Engineer: The target is an ATP-binding protein from Bifidobacterium bifidum: MRRLCDALREELAGKGFHGGFALHDNGLMEDIDPDHMTLLGELLNEIAHNIIRHCPAGCEFDCSVMLHDDVAEVTQYNSVTHPADKSETAVSTRMGLGLCRDRLLHIGGMLRTEVEDGTWMLYARVPLTHQT

The starting nanobody, numbered sequentially along its chain, is: DVQLVESGGGLVQPGGSLRLSCAASESISNLAVVAWYRQGPGEQRELVAVIFSNGFTFYADSVKGRFTISRDNAKNMVYLLMSNLRPEDTAVYYCNRLDDEPWGQGTQVTVSS

Backbone model:
Amino acid sequence: MRRLCDALREELAGKGFHGGFALHDNGLMEDIDPDHMTLLGELLNEIAHNIIRHCPAGCEFDCSVMLHDDVAEVTQYNSVTHPADKSETAVSTRMGLGLCRDRLLHIGGMLRTEVEDGTWMLYARVPLTHQT
Amino acid sequence: DVQLVESGGGLVQPGGSLRLSCAASESISNLAVVAWYRQGPGEQRELVAVIFSNGFTFYADSVKGRFTISRDNAKNMVYLLMSNLRPEDTAVYYCNRLDDEPWGQGTQVTVSS
């Protein structure tokens, strides 16, 4: 997971997007479900993809992944500076993040997004263990 | 499974101040985000303020310059300091992890002369 976060940060920087993309490991349990870890990776790829496709030049962004116990919490925010671009961004984001949201709900996770006063905010909770 | 419990609401006069508290059942150093929402009579719940674990804060335009969100990791608390209160700030206030279910019972703030 740390290698993916580092790779995505480097890809974003190489495309001219500068911000935080960090992993914080506060202690994971041992029995991590590889399918849930794959879903986390796909969510992070989709977040980075949406930054590249929809964040205007010079936008501030941050993405953080916090691992603790049996869960990953993902937060992401960026500024949104163009109302017309917000409309197109919402359509594109809806297709990829909508699929992630549905898959997260199926495993007992969640994904929420807010757009308020020129700020996009995302929170996701990804269960990393499967008890049955 | 984190529980967030709101407190500190009450009756206050216009121009007054009030501090709301959000107590977490687990260490807030493990919480990526805490937000305050409010719901006025007959209105939809609206976002008021957000604090992320990296220290970034967000405020709705309606409360900028009057409200301050903060976190105290040692006390395991998130606060909303409300200053220069107006009748329009009358609402039930909720703390949550960015529109996450379930919602707490909230704390009532009433701004009235």
């Amino acid at each position: 997971m740390r290698r993916l976060c580092d790779a995505l940060r480097e890809e974003l920087a190489g495309k001219g997007f500068h911000g935080g993309f960090a992993l914080h490991d506060n202690g994971l349990m041992e029995d991590i479900d590889p399918d849930h870890m794959t879903l986390l990776g796909e969510l992070l790829n989709e977040i980075a993809h949406n930054i590249i496709r929809h964040c205007p030049a010079g936008c501030e962004f941050d993405c953080s992944v916090m691992l603790h116990d049996d869960v990953a919490e993902v937060t992401q925010y960026n500024s949104v500076t163009h109302p017309a671009d917000k409309s197109e961004t919402a359509v594109s984001t809806r297709m990829g993040l909508g699929l992630c949201r549905d898959r997260l709900l199926h495993i007992g996770g969640m994904l929420r997004t807010e757009v308020e006063d020129g700020t996009w905010m995302l929170y996701a909770r990804v269960p990393l263990t499967h008890q049955t | 499974d984190v529980q967030l419990v709101e407190s500190g609401g009450g009756l206050v006069q216009p121009g007054g101040s009030l501090r709301l508290s959000c107590a977490a059942s687990e260490s807030i150093s493990n919480l990526a985000v805490v937000a305050w929402y409010r719901q006025g009579p007959g209105e939809q719940r609206e976002l008021v303020a957000v604090i992320f674990s990296n220290g970034f804060t967000f405020y709705a335009d309606s409360v900028k310059g009057r409200f301050t969100i903060s976190r105290d990791n040692a006390k395991n608390m998130v606060y909303l300091l409300m200053s220069n209160l107006r009748p329009e700030d009358t609402a039930v206030y909720y703390c949550n992890r960015l529109d996450d279910e379930p919602w707490g019972q909230g704390t009532q703030v009433t701004v009235s002369s």

Analyst: Every structure and binding outcome discussed here is computed, not measured.

Engineer: Binder Phe56, in CDR2, rests against target Tyr77. What happens to binding with p.Phe56Met?

Analyst: It likely goes down. Methionine still meets Tyr77, and backbone hydrogen bonds appear elsewhere, but binder Asn54 loses its hydrogen bond to that tyrosine, which may contribute.

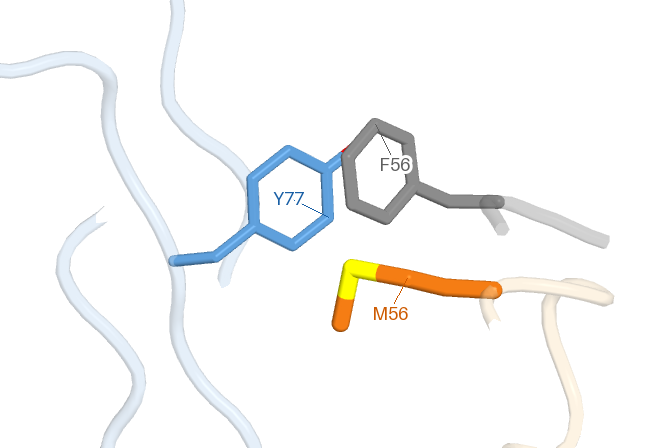
The p.Phe56Met edit beside target Tyr77, with the old side chain gray, the new one orange and target residues blue. In every panel, a dashed line is a polar contact in that particular model; the discussion ignores those that don't recur across predictions.

Engineer: Binder Leu31 in CDR1 and Ser53 in CDR2 only graze target Met66. Is p.Leu31Gly + p.Ser53His a stronger binder, a weaker one, or no different?

Analyst: A much weaker binder, by prediction, with no reliable bound arrangement. Glycine may loosen the loop, or histidine may crowd it, but the sparse original contacts explain little.

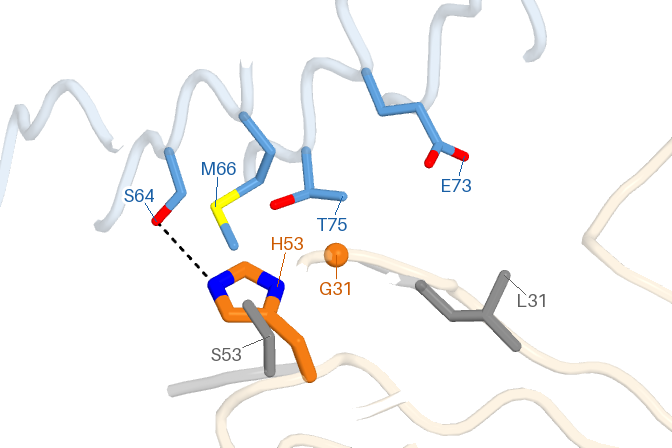
The p.Leu31Gly + p.Ser53His edits with target Ser64, Met66, Glu73 and Thr75.

Engineer: Binder Ala32, in CDR1, sits against target Glu73. How does p.Ala32Val bind compared with the parent sequence?

Analyst: It is predicted to bind far more weakly, and its placement is uncertain. A branched side chain may not fit the interface as this parent sequence forms it.

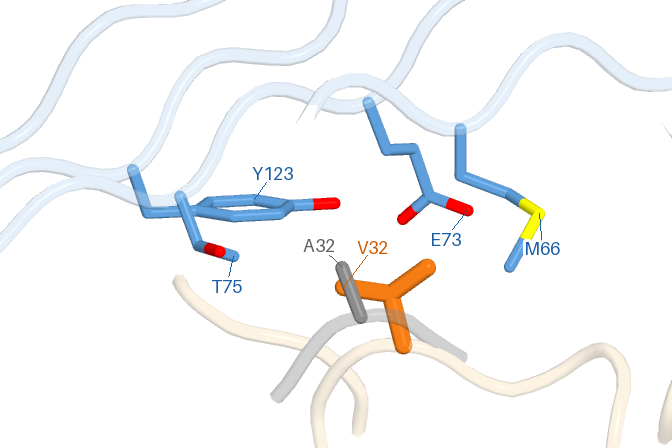
The p.Ala32Val edit with target Met66, Glu73, Thr75 and Tyr123.

Engineer: Binder Asp99, in CDR3, brushes target Met110 and Arg112. How does p.Asp99Pro affect the bound state?

Analyst: The modelled bound state is greatly destabilised, and no dependable complex emerges. Proline restricts the backbone and removes its amide hydrogen, which may distort the loop.

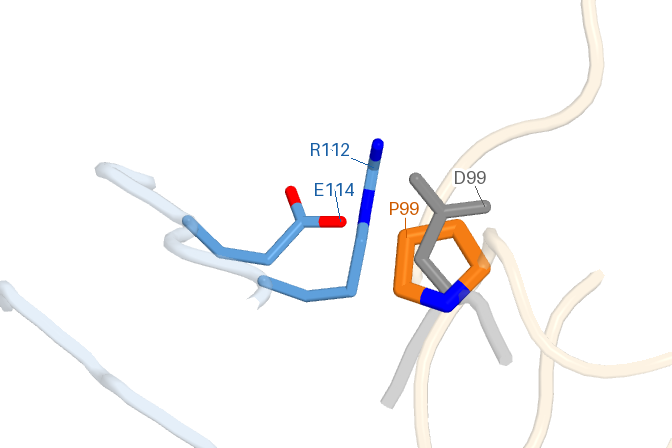
The p.Asp99Pro mutant laid onto the parent sequence's pose, near target Arg112 and Glu114.

Engineer: Binder Asp100, in CDR3, forms a salt bridge with target Arg125. Does p.Asp100Tyr hurt binding?

Analyst: Yes, it hurts predicted binding and leaves the docking unclear. Tyrosine cannot supply the negative charge, and its ring may be too bulky here.

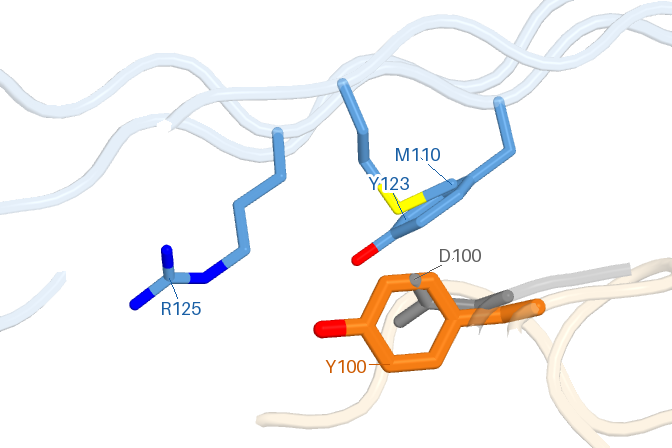
The p.Asp100Tyr edit with target Met110, Tyr123 and Arg125.

Engineer: Binder Leu31 hardly reaches target Met66, and binder Asp99 only skims target Met110 and Arg112. What would you expect from p.Leu31Ile + p.Asp99Arg?

Analyst: Expect much stronger binding, probably, and this becomes the parent sequence. Arg99 lies against target Arg112 and Glu114, with a backbone hydrogen bond to the former and a salt bridge to the latter. Ile31 stays peripheral. Binder framework Leu47 gains contact with target Glu114 and Glu116, although binder Asn30 and Asn54 lose hydrogen bonds. The new charge pair is a plausible reason, but neither edit is tested alone.

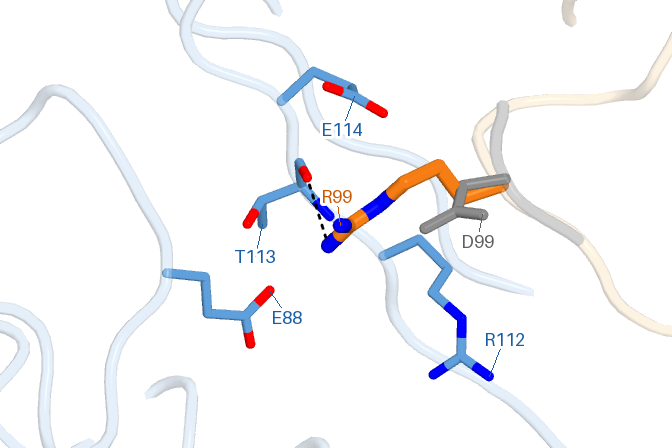
The p.Asp99Arg edit with target Arg112, Thr113 and Glu114.

Engineer: Binder Ala32 now touches target Thr75, while binder Arg99 engages target Arg112 and Glu114. What happens to binding with p.Ala32Thr + p.Arg99Trp?

Analyst: It likely drops sharply, with no trustworthy placement. Tryptophan cannot keep the salt bridge, and threonine puts a hydroxyl into a packed spot. Either could be responsible.

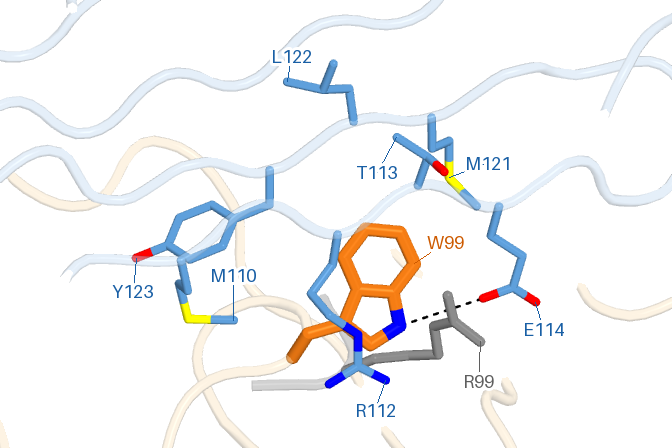
The p.Arg99Trp edit with target Met110, Arg112, Glu114 and Tyr123.

Engineer: Binder Phe56 still leans on target Tyr77. Where does p.Phe56Lys fall: stronger binder, weaker binder or no change?

Analyst: Stronger binder, by prediction, and it is carried forward. Lysine keeps the Tyr77 contact and adds a salt bridge to target Glu60. Binder Asn30 and Asn54 regain their hydrogen bonds, while some contacts with target Glu116 and Asp117 go. Since neutral methionine fares badly here, albeit in an earlier parent sequence, the charge probably matters.

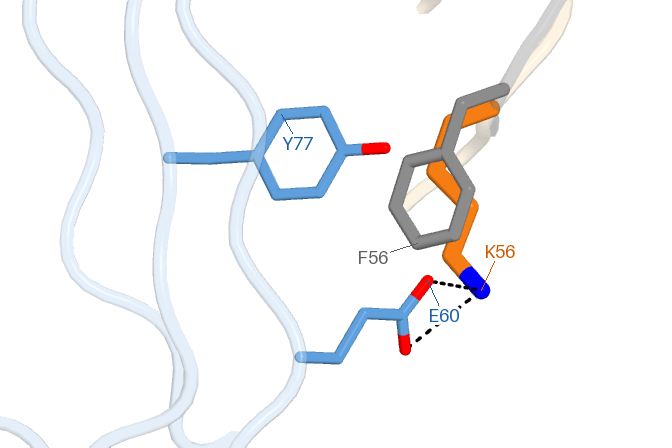
The p.Phe56Lys edit with target Glu60 and Tyr77.

Engineer: Binder Phe58, in CDR2, covers target Tyr77, Asp117, Thr119 and Met121, and binder Arg99 pairs with target Glu114. How does p.Phe58Glu + p.Arg99Asp compare with the parent sequence?

Analyst: It is expected to bind far more weakly. Glu58 hydrogen-bonds to Thr119 but gives up most of the ring's packing and sits near the negative Asp117. Asp99 forms a salt bridge with target Arg112 but lies close to Glu114. Lost packing and repulsion between acids probably outweigh the gains.

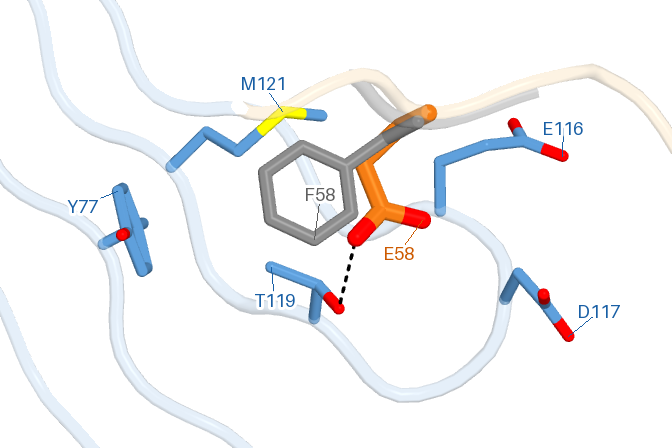
The p.Phe58Glu edit with target Tyr77, Asp117, Thr119 and Met121.

Engineer: Binder Ser29 in CDR1 and Tyr59 in CDR2 make backbone hydrogen bonds to target Asn26 and Asp117, respectively. What does p.Ser29Asn + p.Tyr59His do to the bound state?

Analyst: The computed bound state is about as stable, so the parent sequence stays. Asn29 keeps its backbone bond, which needs no particular side chain. His59 loses its bond and only grazes target Glu116 and Asp117, apparently at little cost.

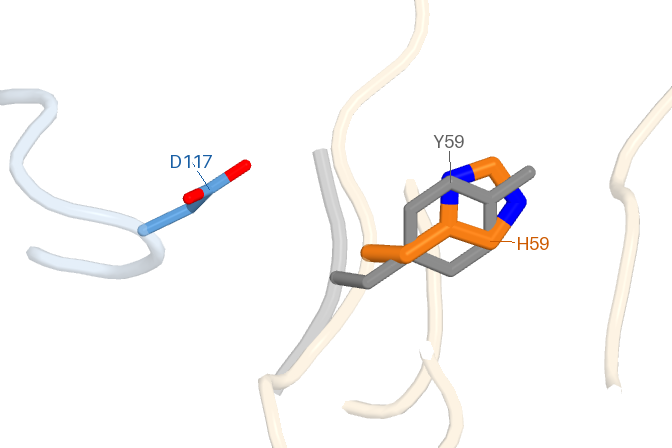
The p.Tyr59His edit beside target Asp117.

Engineer: Binder Arg97, in CDR3, makes a salt bridge to target Glu73 and a hydrogen bond to target Tyr123, while binder Arg99 bridges to target Glu114. Does p.Arg97Trp + p.Arg99Gln hurt binding?

Analyst: Yes, predicted binding suffers badly, and the nanobody finds no convincing position. Neither replacement is charged, so losing both salt bridges is a likely cause.

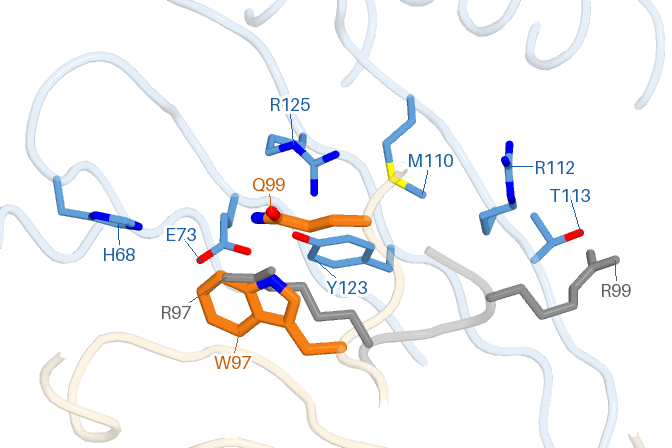
The p.Arg97Trp + p.Arg99Gln mutant laid onto the parent sequence's pose, with target Glu73, Arg112, Tyr123 and Arg125.

Engineer: Binder Ala32 lies against target Thr75. What would you expect from p.Ala32Val in the present parent sequence?

Analyst: Expect roughly unchanged binding, so alanine stays. Valine reaches target Met66, Glu73, Thr75 and Tyr123, yet the extra contact brings no clear benefit. The same edit is very damaging in the starting design, which suggests that the edits kept since then let the interface accommodate it.

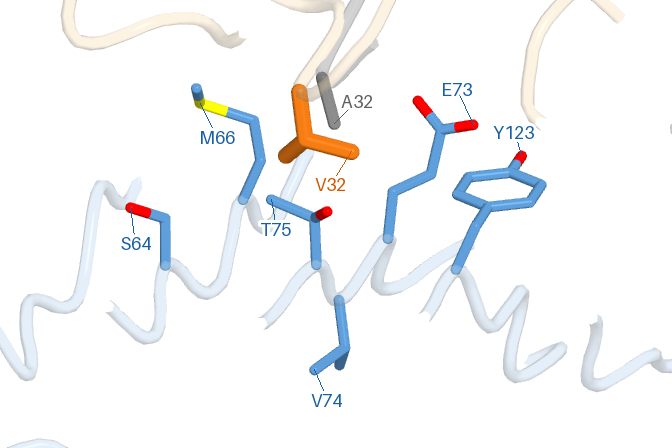
The p.Ala32Val edit among target Ser64, Met66, Glu73, Thr75 and Tyr123.

Engineer: Binder Tyr59 bonds through its backbone to target Asp117, and binder Arg97 holds target Glu73 and Tyr123. What happens to binding with p.Tyr59His + p.Arg97Gln?

Analyst: It likely falls steeply. His59 makes no lasting contact, Gln97 scarcely reaches Glu73 or Tyr123, and binder Arg99 loses its hold on target Arg112. Because p.Tyr59His is tolerated alongside p.Ser29Asn, suspicion falls on the loss of Arg97, though that edit is not isolated.

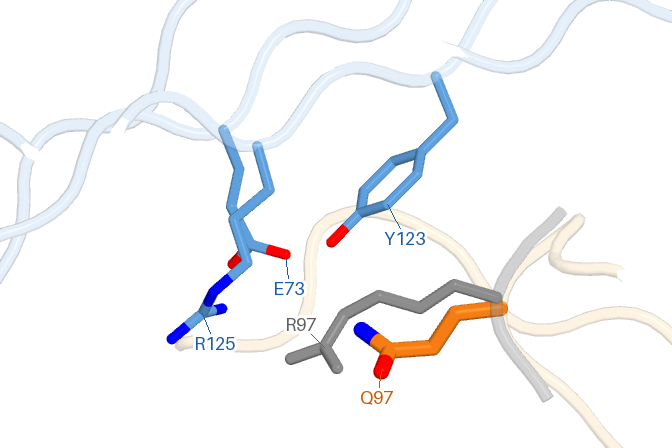
The p.Arg97Gln edit with target Glu73, Tyr123 and Arg125.

Engineer: Binder Asn30, in CDR1, hydrogen-bonds to target Asn26 and touches target His68. Binder Leu98, in CDR3, nestles against target Met121, Leu122 and Tyr123. Is p.Asn30Ile + p.Leu98Asn stronger, weaker or unchanged?

Analyst: Far weaker, according to the prediction, with no well-defined complex. Isoleucine cannot make a side-chain hydrogen bond, and asparagine puts a polar group on a largely hydrophobic patch. Both may cost binding.

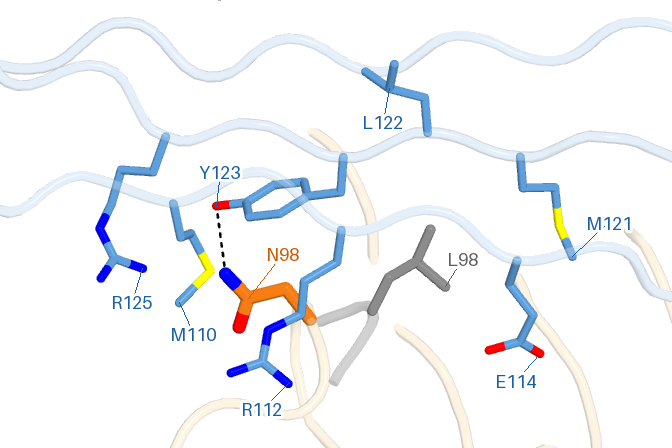
The p.Leu98Asn edit with target Met121, Leu122 and Tyr123.

Engineer: Binder Asn54, in CDR2, hydrogen-bonds to target Tyr77, and binder Leu98 sits on target Met121, Leu122 and Tyr123. How does p.Asn54Asp + p.Leu98Tyr bind relative to the parent sequence?

Analyst: It is predicted to bind much more weakly, and its contacts are too uncertain to read. Tyrosine may be too large and rigid for that spot, or the new negative charge may be unwelcome.

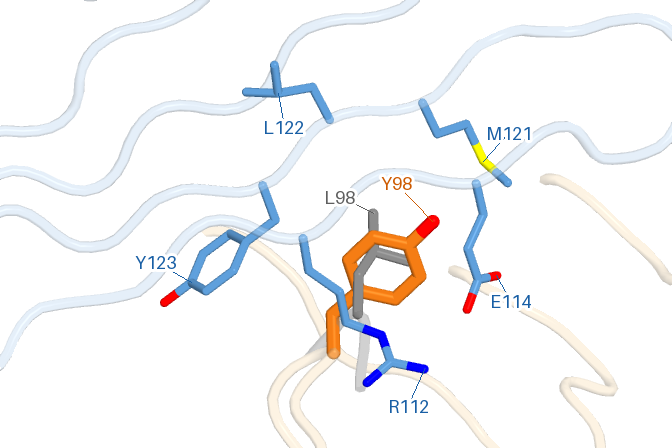
The p.Leu98Tyr edit with target Arg112, Glu114, Met121 and Tyr123.

Engineer: With binder Asn54 and Leu98 making those same contacts, how would you characterise the effect of p.Asn54Leu + p.Leu98Met on the bound state?

Analyst: The modelled bound state is stabilised, and both edits join the parent sequence. Leu54 gives up the bond to target Tyr77 and only brushes target His24 and Ser64. Met98 lies along target Arg112, Glu114 and Tyr123, and binder Ala60 gains contact with target Glu116. A flexible, nonpolar methionine may fit this surface better, but the two edits share the credit.

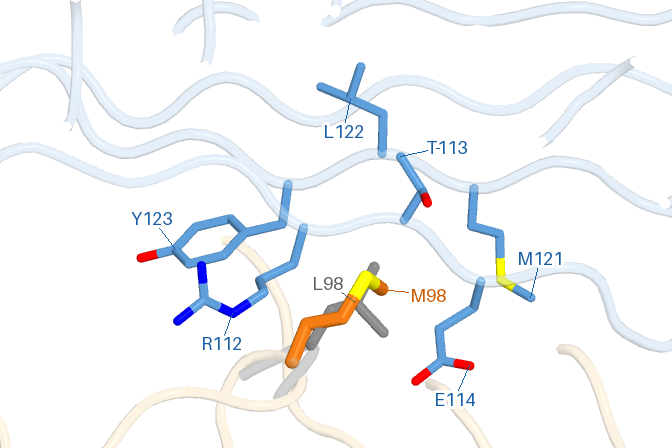
The p.Leu98Met edit with target Arg112, Glu114, Met121 and Tyr123.

Engineer: Binder Arg99 engages target Arg112 and Glu114, while binder Asp100 touches target Met110 and pairs with target Arg125. Does p.Arg99Lys + p.Asp100Ser hurt binding?

Analyst: No, predicted binding is essentially unchanged, and the parent sequence stays. Lys99 preserves the Glu114 salt bridge and the backbone bond to Arg112. Ser100 still meets Met110 and hydrogen-bonds to Arg125. Each replacement seems to do enough of the original job.

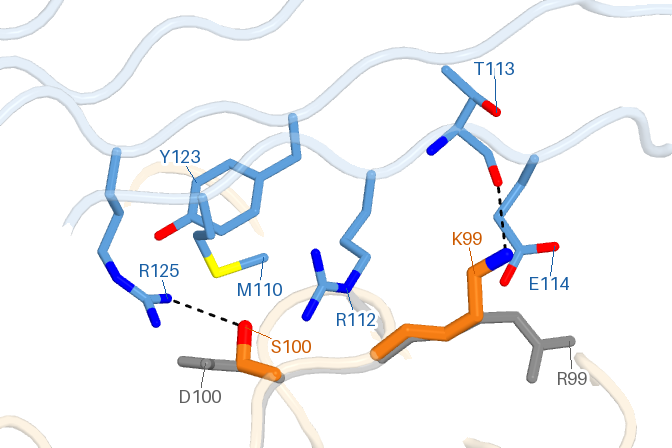
The p.Arg99Lys + p.Asp100Ser edits with target Met110, Arg112, Glu114 and Arg125.

Engineer: Binder Tyr59 has its backbone bond to target Asp117, and binder Arg97 its links to target Glu73 and Tyr123. What would you expect from p.Tyr59Trp + p.Arg97Gly?

Analyst: Expect far weaker binding, most likely, with no credible docking. Glycine removes the side chain behind those links and may loosen CDR3, although the bulky tryptophan could also contribute.

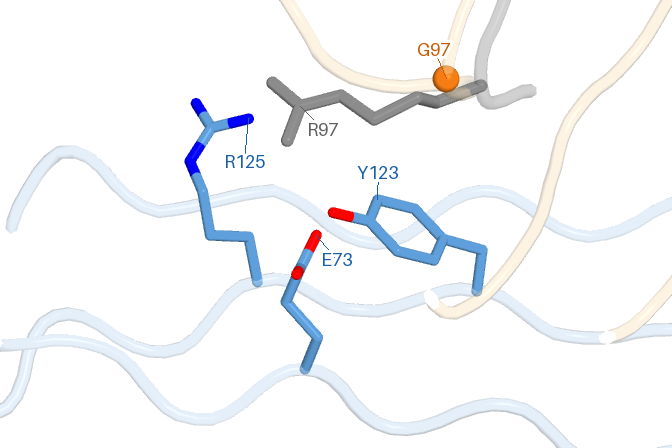
The p.Arg97Gly edit with target Glu73, Tyr123 and Arg125.

Engineer: Which design comes out best overall?

Analyst: The one carrying p.Leu31Ile + p.Asn54Leu + p.Phe56Lys + p.Leu98Met + p.Asp99Arg, which is predicted to bind far better than the start. Its sequence is: DVQLVESGGGLVQPGGSLRLSCAASESISNIAVVAWYRQGPGEQRELVAVIFSLGKTFYADSVKGRFTISRDNAKNMVYLLMSNLRPEDTAVYYCNRMRDEPWGQGTQVTVSS

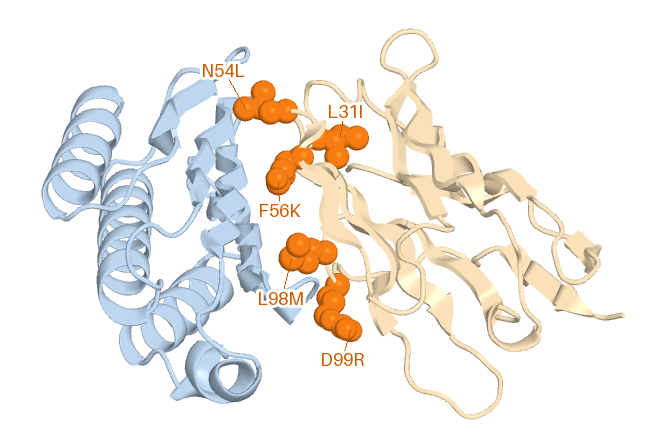
The whole final complex, with the target pale blue, the binder pale orange and side chains that differ from the start as orange spheres.

Engineer: What does this target want from a binder?

Analyst: The predictions favor hydrophobic packing on the target's strands, with positive charges meeting its glutamates. In CDR3, that means Arg97 for target Glu73, arginine or lysine at 99 for target Glu114, and a nonpolar residue such as methionine at 98 against target Tyr123. Binder position 100 suits a small acidic or polar side chain facing target Arg125.

Binder Val33, Val50, Phe52 and Phe58 cover the patch formed by target Thr75, Tyr77, Met121 and Tyr123, while binder Asn30 hydrogen-bonds to target Asn26. Lysine is favored at binder position 56, although its salt bridge to target Glu60 is absent from the final model.

On the binder, the predictions argue against losing the positive charge at 97 or 99, placing an acid at 58, or using asparagine or tyrosine at 98, though those warnings come from paired edits. Proline at 99 and tyrosine at 100 are disfavored on their own, and alanine is the safest choice at 32, where tolerance for valine depends on the rest of the sequence.